Student: One phenylalanine stands out on this target, a SAM domain-containing protein from Rotaria: it is the only one where the antibody sits. Here is the target: MVVSTSLNVVSRRPERFTPSDVAAFVRGIDPSFDSLASRFLQEEIDGKALLLLTTDTLMRHMGLKLGPSLKIVHHIEKLKKT
And here is the starting antibody, heavy chain (HC) and light chain (LC): VH: QVQLQQSGAELARPGASVKLSCKASGYDLDYSGIQWLKQRPGQGLEWIGAITPGLNATKFTQKFKDKATLTADKSSTTAYMQLSSLASEDSAVYYCARGVRRYGPLAYWGQGTTLTVSS VL: QAVVTQESALTTSPGETVTLTCRSSTGAVTEEDDVNWVQEKPDHLFTGLIGGTSERIPGVPARFSGSLIGDKAALIITGAQTEDEAIYFCALDLSDDTVFGGGTKLTVL

Modelled complex:
């Protein structure tokens, strides 16, 4: 287990995530997602927007490859199930 | 049924460390934000911090950043809080609570663990 | 450092409606503060009541409701019962910390 930084994602409801919180969520999924997290921040994707993302949206509108898109959606779905 | 089972009472000496546990039966720890709280007589409740194991993420109140370490073991569905450099002010009842997306971070609570630091 | 303030004690009678309030030193309480209400009964028995300012947690009696009233958060108990005698805490997400109020001791006589 890794403790990296003090982040609001641990106590905040996903619907209230700021763009910074969303970037932290994306960064926490996979070590290779640092640049991707920065893109989410640049696109100002907040928690409400995050919860609306689909694989199609990620691939078509953000230009992501299938692998990362599937990983992100998987974790979004886990987040919704809490 | 949501169950949080905390470890039993602890007695420690000043300067020692203690590791408290919180078993979260019946659900996935990945995005269950496990919150930790302290209650001293006359002090009310203080939020210590939280851990979301699926994100490898923790957050601490400034007061507890150097006092507490949070870890989790997904295979046993157990969260842990280690308190270091114990002092008399660390004597308290410590709670874990589970966050739920719709109901916020304090929906379900453990029974508490009493820590006594005798000098 | 932000302070969350609650009434220290309130007394009510069975069947009466009682309102507990929760005020923040940083300003008016809003939906962004994501208010939680928690009940403490004897022997350190904590139960979540309300989260997200107004969302009743499953299993909590319908007489408990949460809302914003003016610049404060409120826990309203409509038709208080003797078993509602307890200490009630509010907690606010104030960005840097989750901050608890001092708790309101509710007596039902």
């Amino acid at each position: 287990m890794v403790v990296s930084t003090s982040l609001n994602v641990v106590s905040r409801r996903p619907e209230r995530f700021t763009p910074s919180d969303v970037a932290a969520f994306v960064r926490g999924i996979d070590p290779s997602f640092d640049s991707l997290a920065s893109r989410f921040l640049q696109e100002e994707i907040d928690g409400k927007a995050l919860l609306l993302l689909t694989t199609d949206t990620l691939m078509r509108h953000m230009g992501l490859k299938l692998g990362p898109s599937l990983k992100i959606v998987h974790h979004i779905e886990k987040l919704k199930k809490t | 049924q949501v169950q949080l089972q905390q470890s039993g009472a602890e007695l420690a000496r000043p300067g020692a460390s203690v590791k408290l546990s919180c078993k979260a039966s019946g659900y996935d720890l990945d995005y269950s934000g496990i919150q930790w709280l302290k209650q001293r007589p006359g002090q009310g409740l203080e939020w210590i911090g939280a851990i979301t194991p699926g994100l490898n993420a923790t957050k601490f109140t400034q007061k507890f950043k150097d006092k507490a370490t949070l870890t989790a073991d997904k295979s046993s569905t157990t969260a842990y809080m280690q308190l270091s450099s114990l002092a008399s002010e660390d004597s308290a009842v410590y709670y874990c609570a589970r966050g739920v997306r719709r109901y916020g971070p304090l929906a379900y609570w453990g029974q508490g663990t009493t820590l006594t630091v005798s000098s | 450092q932000a302070v969350v303030t609650q009434e220290s004690a309130l007394t009510t009678s069975p069947g009466e409606t009682v309102t507990l309030t929760c005020r923040s030193s940083t300003g008016a309480v809003t939906e962004e503060d994501d208010v939680n209400w928690v009940q403490e009964k004897p022997d350190h028995l904590f139960t979540g009541l309300i989260g997200g300012t107004s969302e009743r947690i499953p299993g909590v009696p319908a007489r408990f409701s949460g809302s914003l009233i003016g610049d404060k958060a409120a826990l309203i108990i409509t038709g208080a019962q003797t078993e509602d005698e307890a200490i009630y805490f509010c907690a606010l997400d104030l960005s840097d910390d989750t901050v608890f109020g001092g708790g309101t001791k509710l007596t039902v006589l």
What surrounds that ring?

Tutor: That ring is the target's Phe25. HC Leu55 and HC Tyr31 both rest against it, with the target's Val9, Val10, Gly28 and His75 close by. The rest of the site is strongly basic: the target's Arg12, Arg13, Arg16 and Lys78 face acids on the antibody, among them HC Asp28, LC Asp34 and LC Asp93. Residues are numbered sequentially along each chain. Every structure here, and every verdict on binding drawn from it, is computed; nothing has been measured.

Student: The starting design is the reference, then. The first step is LC T98W, in CDR-L3. Where does this variant stand relative to it in binding the target?

Tutor: Ahead of the reference, by prediction. Thr98 has no lasting contact with the target, whereas Trp98 hydrogen-bonds to the backbone of the target's Ser11. The larger side chain probably reaches what threonine could not. T98W is carried forward.

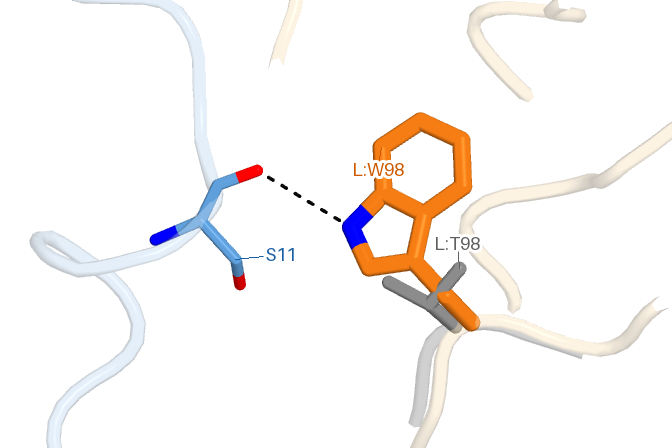
LC T98W beside the target's Ser11, with the old side chain in gray, the new one in orange and the target in blue. Only one of the repeated predictions is pictured each time, with dashes for its possible hydrogen bonds; the text goes by what most predictions agree on, which may be fewer bonds.

Student: Next is HC T52L, in CDR-H2. How does it fare against the target compared with the reference?

Tutor: It is predicted to fare better. Thr52 touches the target's Val10; Leu52 covers both Val9 and Val10. Neighbouring HC Leu55 gives up Val9 but gains the target's Ile29. A nonpolar side chain likely suits this valine pair better than a polar one. T52L joins the reference.

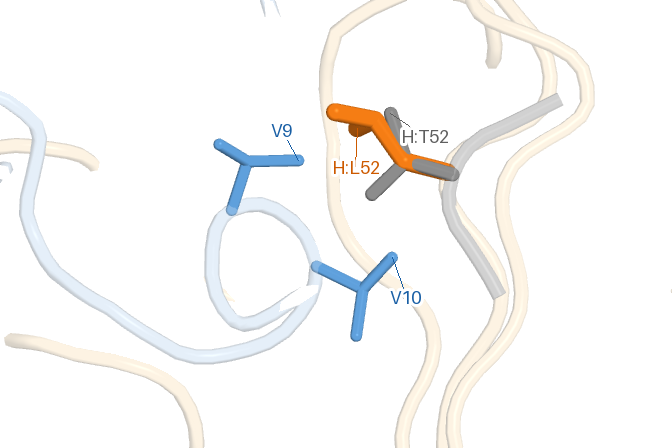
HC T52L facing the target's Val9 and Val10.

Student: Now three heavy-chain swaps together: Q35M in CDR-H1, with L55F and A57F in CDR-H2. What do they do to the binder's affinity?

Tutor: They lower it, and by a large margin, in the predictions. Gln35 hydrogen-bonds to the backbone of the target's Val10, and Met35 loses that bond. Phe55 keeps Leu55's neighbours, while Phe57 gains broad contact with Leu7, Val9, Val10, Ala24 and Gly28. LC Asp93 also loses its salt bridge with Arg12. Extra greasy contact evidently doesn't rescue the trio; the missing polar bond may matter, but the swaps can't be separated. The reference stays.

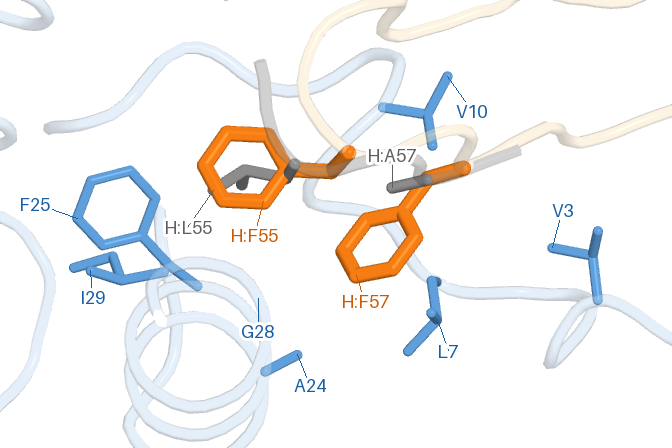
HC L55F and A57F near the target's Leu7, Val10, Phe25 and Ile29.

Student: I'm deciding whether to order a variant with HC T58V in CDR-H2 plus LC D93E and S95P in CDR-L3. Does it bind better or worse than the reference?

Tutor: Worse; binding is predicted to drop. Val58 makes only glancing contact, as Thr58 does. Glu93 keeps the salt bridges to the target's Arg12 and Arg16, and Pro95 grazes Asn8 where Ser95 grazed Arg12. Meanwhile, LC Trp98 loses its hydrogen bond to Ser11, which may be part of the cost, though no single swap can be blamed. The reference is unchanged.

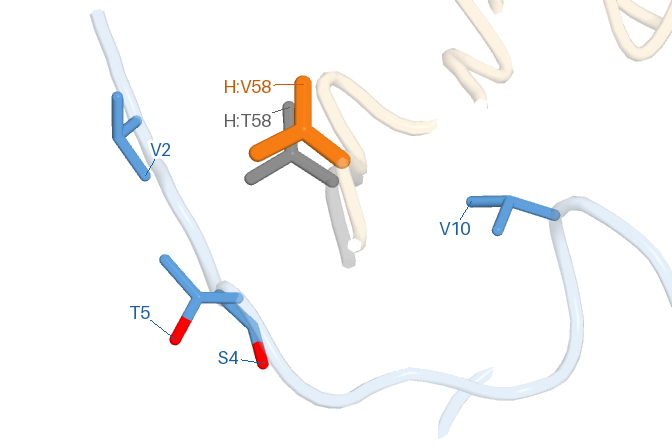
HC T58V near the target's Ser4, Thr5 and Val10.

Student: The next step is HC G33S alone, in CDR-H1. Where does it stand relative to the reference?

Tutor: Behind the reference, the model predicts. Locally it looks like a gain: Gly33 only grazes the target's Val10, while Ser33 presses against it and hydrogen-bonds to its backbone. Elsewhere, HC Gln35 loses contact with Ser11, and HC Arg101 loses a hydrogen bond to the backbone of Lys80. Those losses may outweigh the gain, but the contacts don't settle it. Gly33 stays.

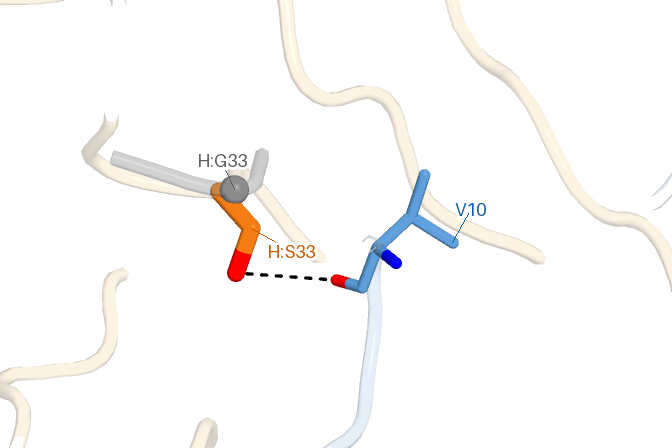
HC G33S against the target's Val10.

Student: Then HC D28G in CDR-H1, HC A57L in CDR-H2 and LC D93M in CDR-L3, all at once. How does this variant fare?

Tutor: Far worse, by prediction. Asp28 forms a salt bridge with the target's Lys78, and Gly28 makes no lasting contact. Met93 gives up Asp93's salt bridges to Arg12 and Arg16. Leu57, like Ala57, touches the target only lightly. Losing negative charge opposite basic residues is a plausible cost, but the three swaps can't be told apart. None is kept.

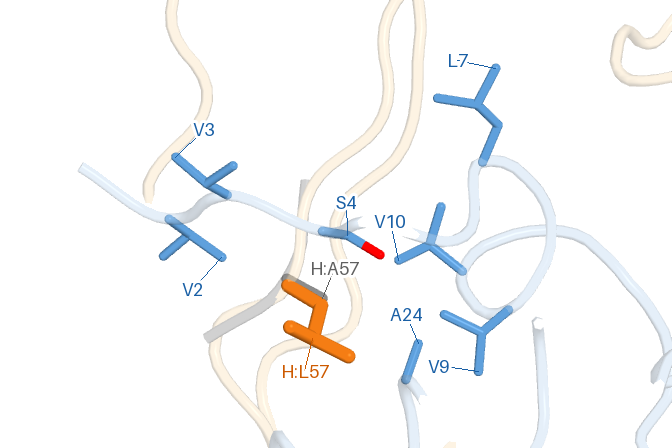
HC A57L near the target's Leu7, Val9, Val10 and Ala24.

Student: Another trio: HC L52P in CDR-H2, with LC E31G and D34E in CDR-L1. What does it do to affinity?

Tutor: The predictions lower it greatly. In the reference, Leu52 covers the target's Val9 and Val10, Asp34 forms salt bridges with Arg13 and Arg16, and Glu31 has no settled contact. The variant can't be placed on the target with any confidence, so there are no new contacts to compare. Proline's rigidity may disturb the loop, but that remains a guess within a trio. The reference stands.

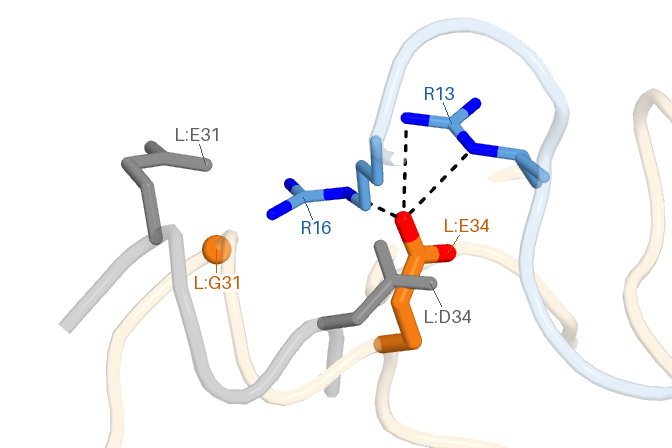
LC D34E and E31G near the target's Arg13 and Arg16.

Student: HC L55F now comes back by itself. If I'm deciding whether to order it, is it better or worse than the reference?

Tutor: Worse, according to the predictions. Phe55 still meets the target's Phe25 and Gly28 but loses Ile29. New contacts to Thr82 from HC Tyr31 and HC Arg101 don't make up for it. The bulkier aromatic ring probably fits this pocket less well than leucine. Because the swap is alone here, the verdict belongs to it. Leu55 remains.

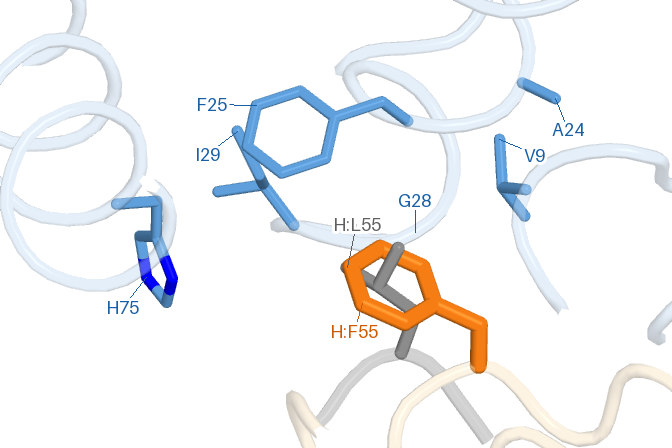
HC L55F near the target's Phe25, Gly28, Ile29 and His75.

Student: What about HC Y31W, in CDR-H1? Where does that one stand?

Tutor: Behind the reference, as predicted. Tyr31 hydrogen-bonds to the target's His75 and lies against His75 and Lys78. Trp31 loses all of that and settles on Leu79 instead. Tryptophan lacks tyrosine's hydroxyl, which may explain the lost polar contact. Tyr31 stays.

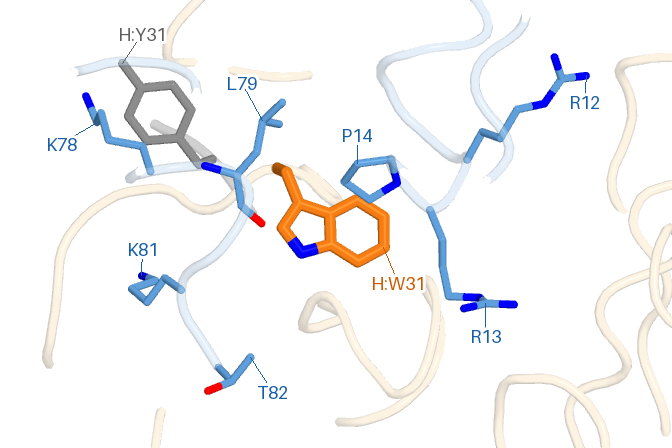
HC Y31W near the target's Lys78, Leu79 and Thr82.

Student: The next step combines HC L29F in CDR-H1, HC L55I in CDR-H2 and LC E55K in CDR-L2. How does it fare?

Tutor: Better, in the predictions. The contacts don't say why. Ile55 touches the same target residues as Leu55: Phe25, Gly28 and Ile29. Neither Leu29 nor Phe29 has a settled contact, and Lys55 puts a positive charge near the target's Arg13, which should be mildly unfavorable if anything. No one swap earns the credit. All three enter the reference.

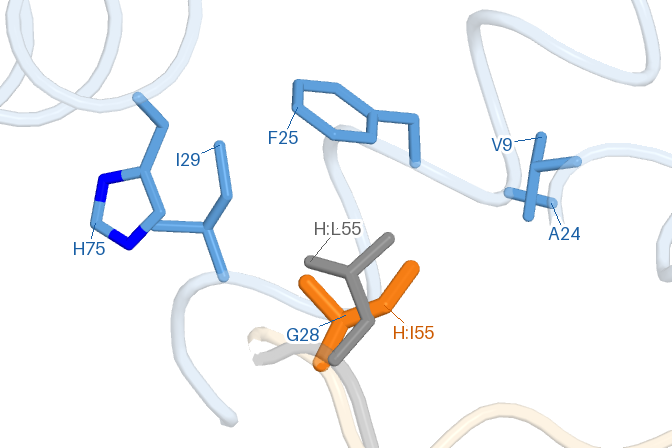
HC L55I near the target's Phe25, Gly28 and Ile29.

Student: Now HC G33A in CDR-H1, with R101Q and P105L in CDR-H3. What happens to affinity?

Tutor: It is predicted to rise. Ala33 now rests on the target's Val10. Gln101 gives up Arg101's salt bridge with Glu15 and its bond to Lys80, but keeps contact with Pro14 and Thr82 and pairs backbone to backbone with Thr82. Leu105 reaches Ser11, Arg12 and Arg13, where Pro105 met only Ser11. The wider nonpolar contact probably helps, though the credit is shared. All three are carried forward.

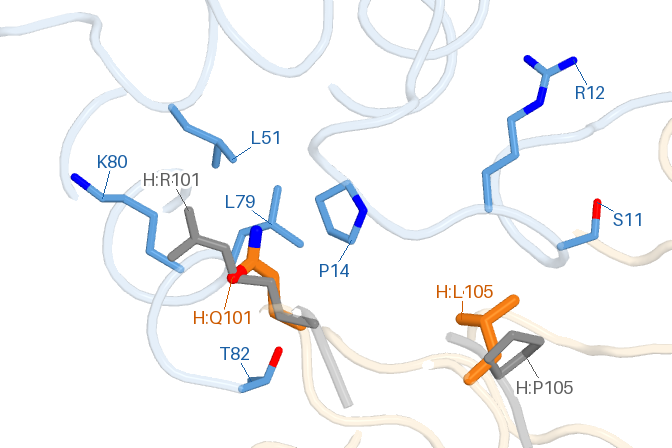
HC R101Q and P105L near the target's Ser11, Arg12, Pro14 and Thr82.

Student: Suppose I'm considering HC V100L and L106F in CDR-H3 with LC D93L in CDR-L3. Better or worse than the reference?

Tutor: Better; binding is predicted to improve. Leu93 gives up Asp93's salt bridge with the target's Arg16 and only skims Ser11 and Arg12. However, LC Glu32 picks up a salt bridge with Arg16, which may compensate. Leu100 grazes Thr82 as Val100 did, and position 106 doesn't meet the target before or after. The gain can't be assigned to one swap. All three join the reference.

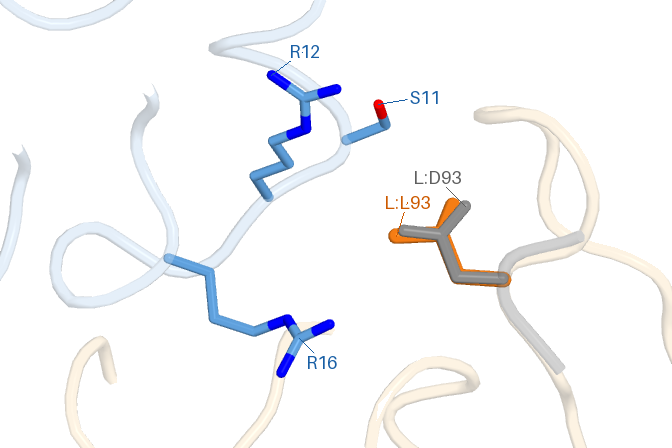
LC D93L near the target's Ser11, Arg12 and Arg16.

Student: HC L105E is next, on its own, putting an acid in CDR-H3 near those arginines. Where does it stand?

Tutor: Far behind the reference, by prediction. Leu105 lies along the target's Ser11, Arg12 and Arg13; Glu105 merely grazes Arg13, without a salt bridge. HC Gln35 also loses its hydrogen bond to Val10's backbone, and HC Ala33 its contact with Val10. New hydrogen bonds from HC Thr58, Lys59 and Phe60 don't compensate. Leucine's nonpolar contact seems to be worth more here than a nearby negative charge. Leu105 stays.

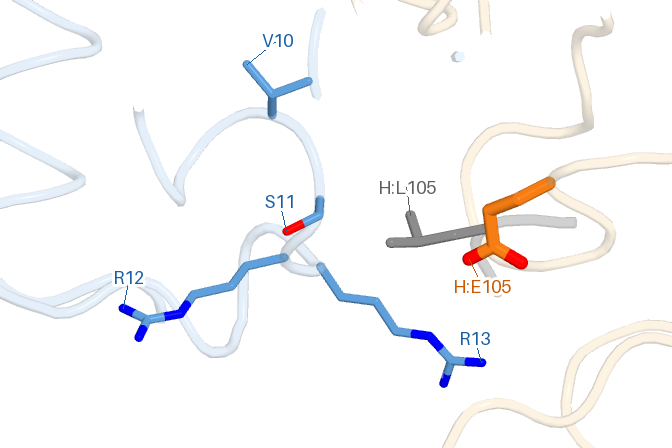
HC L105E near the target's Ser11, Arg12 and Arg13.

Student: And LC K55R, in CDR-L2: how does it fare?

Tutor: About equally, in the predictions. Both side chains sit near the target's Arg13, like charge facing like. Arg55 adds a salt bridge with Glu15, yet nothing meaningful changes, perhaps because the positive charge is the same either way. Lys55 is kept.

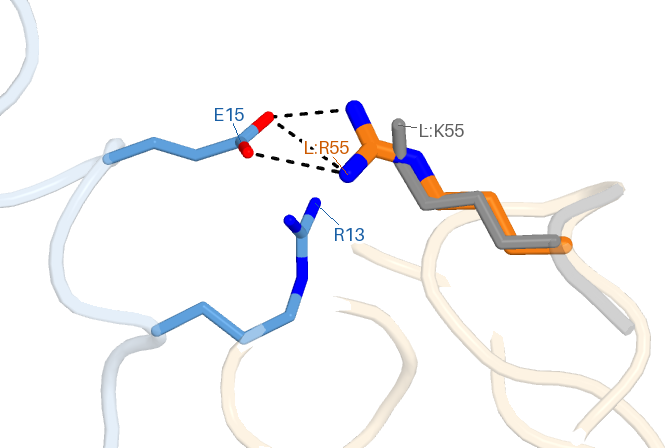
LC K55R near the target's Arg13 and Glu15.

Student: Now HC L105D in CDR-H3, LC E32D in CDR-L1 and LC L93T in CDR-L3 together. What do they do to affinity?

Tutor: They lower it sharply, by prediction. Asp105 does form a salt bridge with the target's Arg13, but loses Leu105's contact with Ser11 and Arg12. Asp32 only skims Arg16, where Glu32 held it with a salt bridge and a backbone hydrogen bond. Thr93 has no settled contact. The shorter acid at 32 may reach less well, but the damage can't be divided among the three. The reference holds.

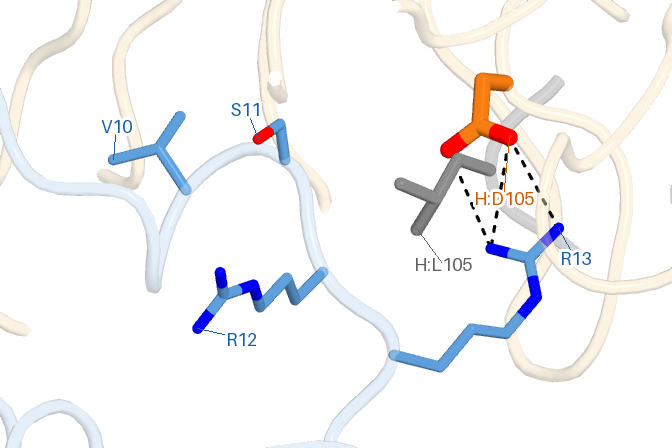
HC L105D near the target's Ser11, Arg12 and Arg13.

Student: So which design is best overall?

Tutor: The one built up through the V100L, L106F and D93L step, predicted to bind far better than the starting antibody. It carries HC L29F, G33A, T52L, L55I, V100L, R101Q, P105L and L106F, and LC E55K, D93L and T98W. Its sequence: VH: QVQLQQSGAELARPGASVKLSCKASGYDFDYSAIQWLKQRPGQGLEWIGAILPGINATKFTQKFKDKATLTADKSSTTAYMQLSSLASEDSAVYYCARGLQRYGLFAYWGQGTTLTVSS VL: QAVVTQESALTTSPGETVTLTCRSSTGAVTEEDDVNWVQEKPDHLFTGLIGGTSKRIPGVPARFSGSLIGDKAALIITGAQTEDEAIYFCALLLSDDWVFGGGTKLTVL

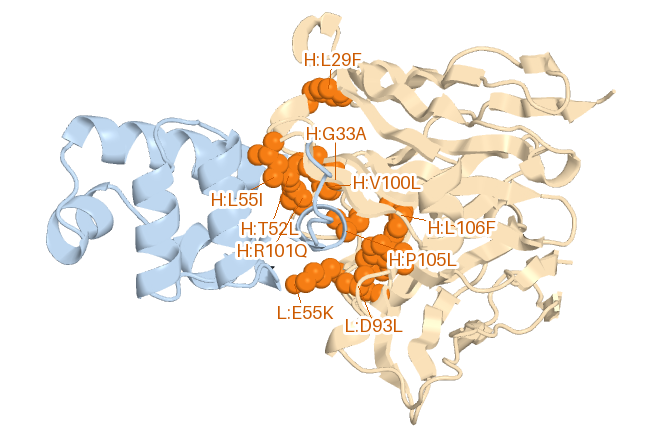
The whole final complex, target in pale blue and antibody in pale orange, with side chains that differ from the start as orange spheres.

Student: What does this target want from a binder?

Tutor: The predictions favor a snug nonpolar center with polar anchors around it. Around the target's Phe25 and Ile29, HC 55 wants a compact aliphatic side chain, leucine or isoleucine; phenylalanine alone does worse. HC 31 wants tyrosine, which combines ring contact with a hydrogen bond to His75; tryptophan alone does worse. Over Val9 and Val10, HC 52 favors leucine. HC 33 should stay small: serine alone loses, while alanine appears in a winning trio. HC 105 favors leucine across Ser11, Arg12 and Arg13, and an acid there is best avoided, even facing arginines.

Among the anchors, LC Trp98 earns its place by itself through Ser11's backbone. HC Gln35 bonding to Val10's backbone, HC Asp28 facing Lys78, and LC Glu32 and Asp34 facing Arg16 and Arg13 all look worth keeping, but their replacements were tried only in groups, so that advice is tentative. LC 93 is less settled: leucine came with a gain, while glutamate, methionine and threonine came with losses, always in company. At LC 55, lysine and arginine are predicted to serve equally well.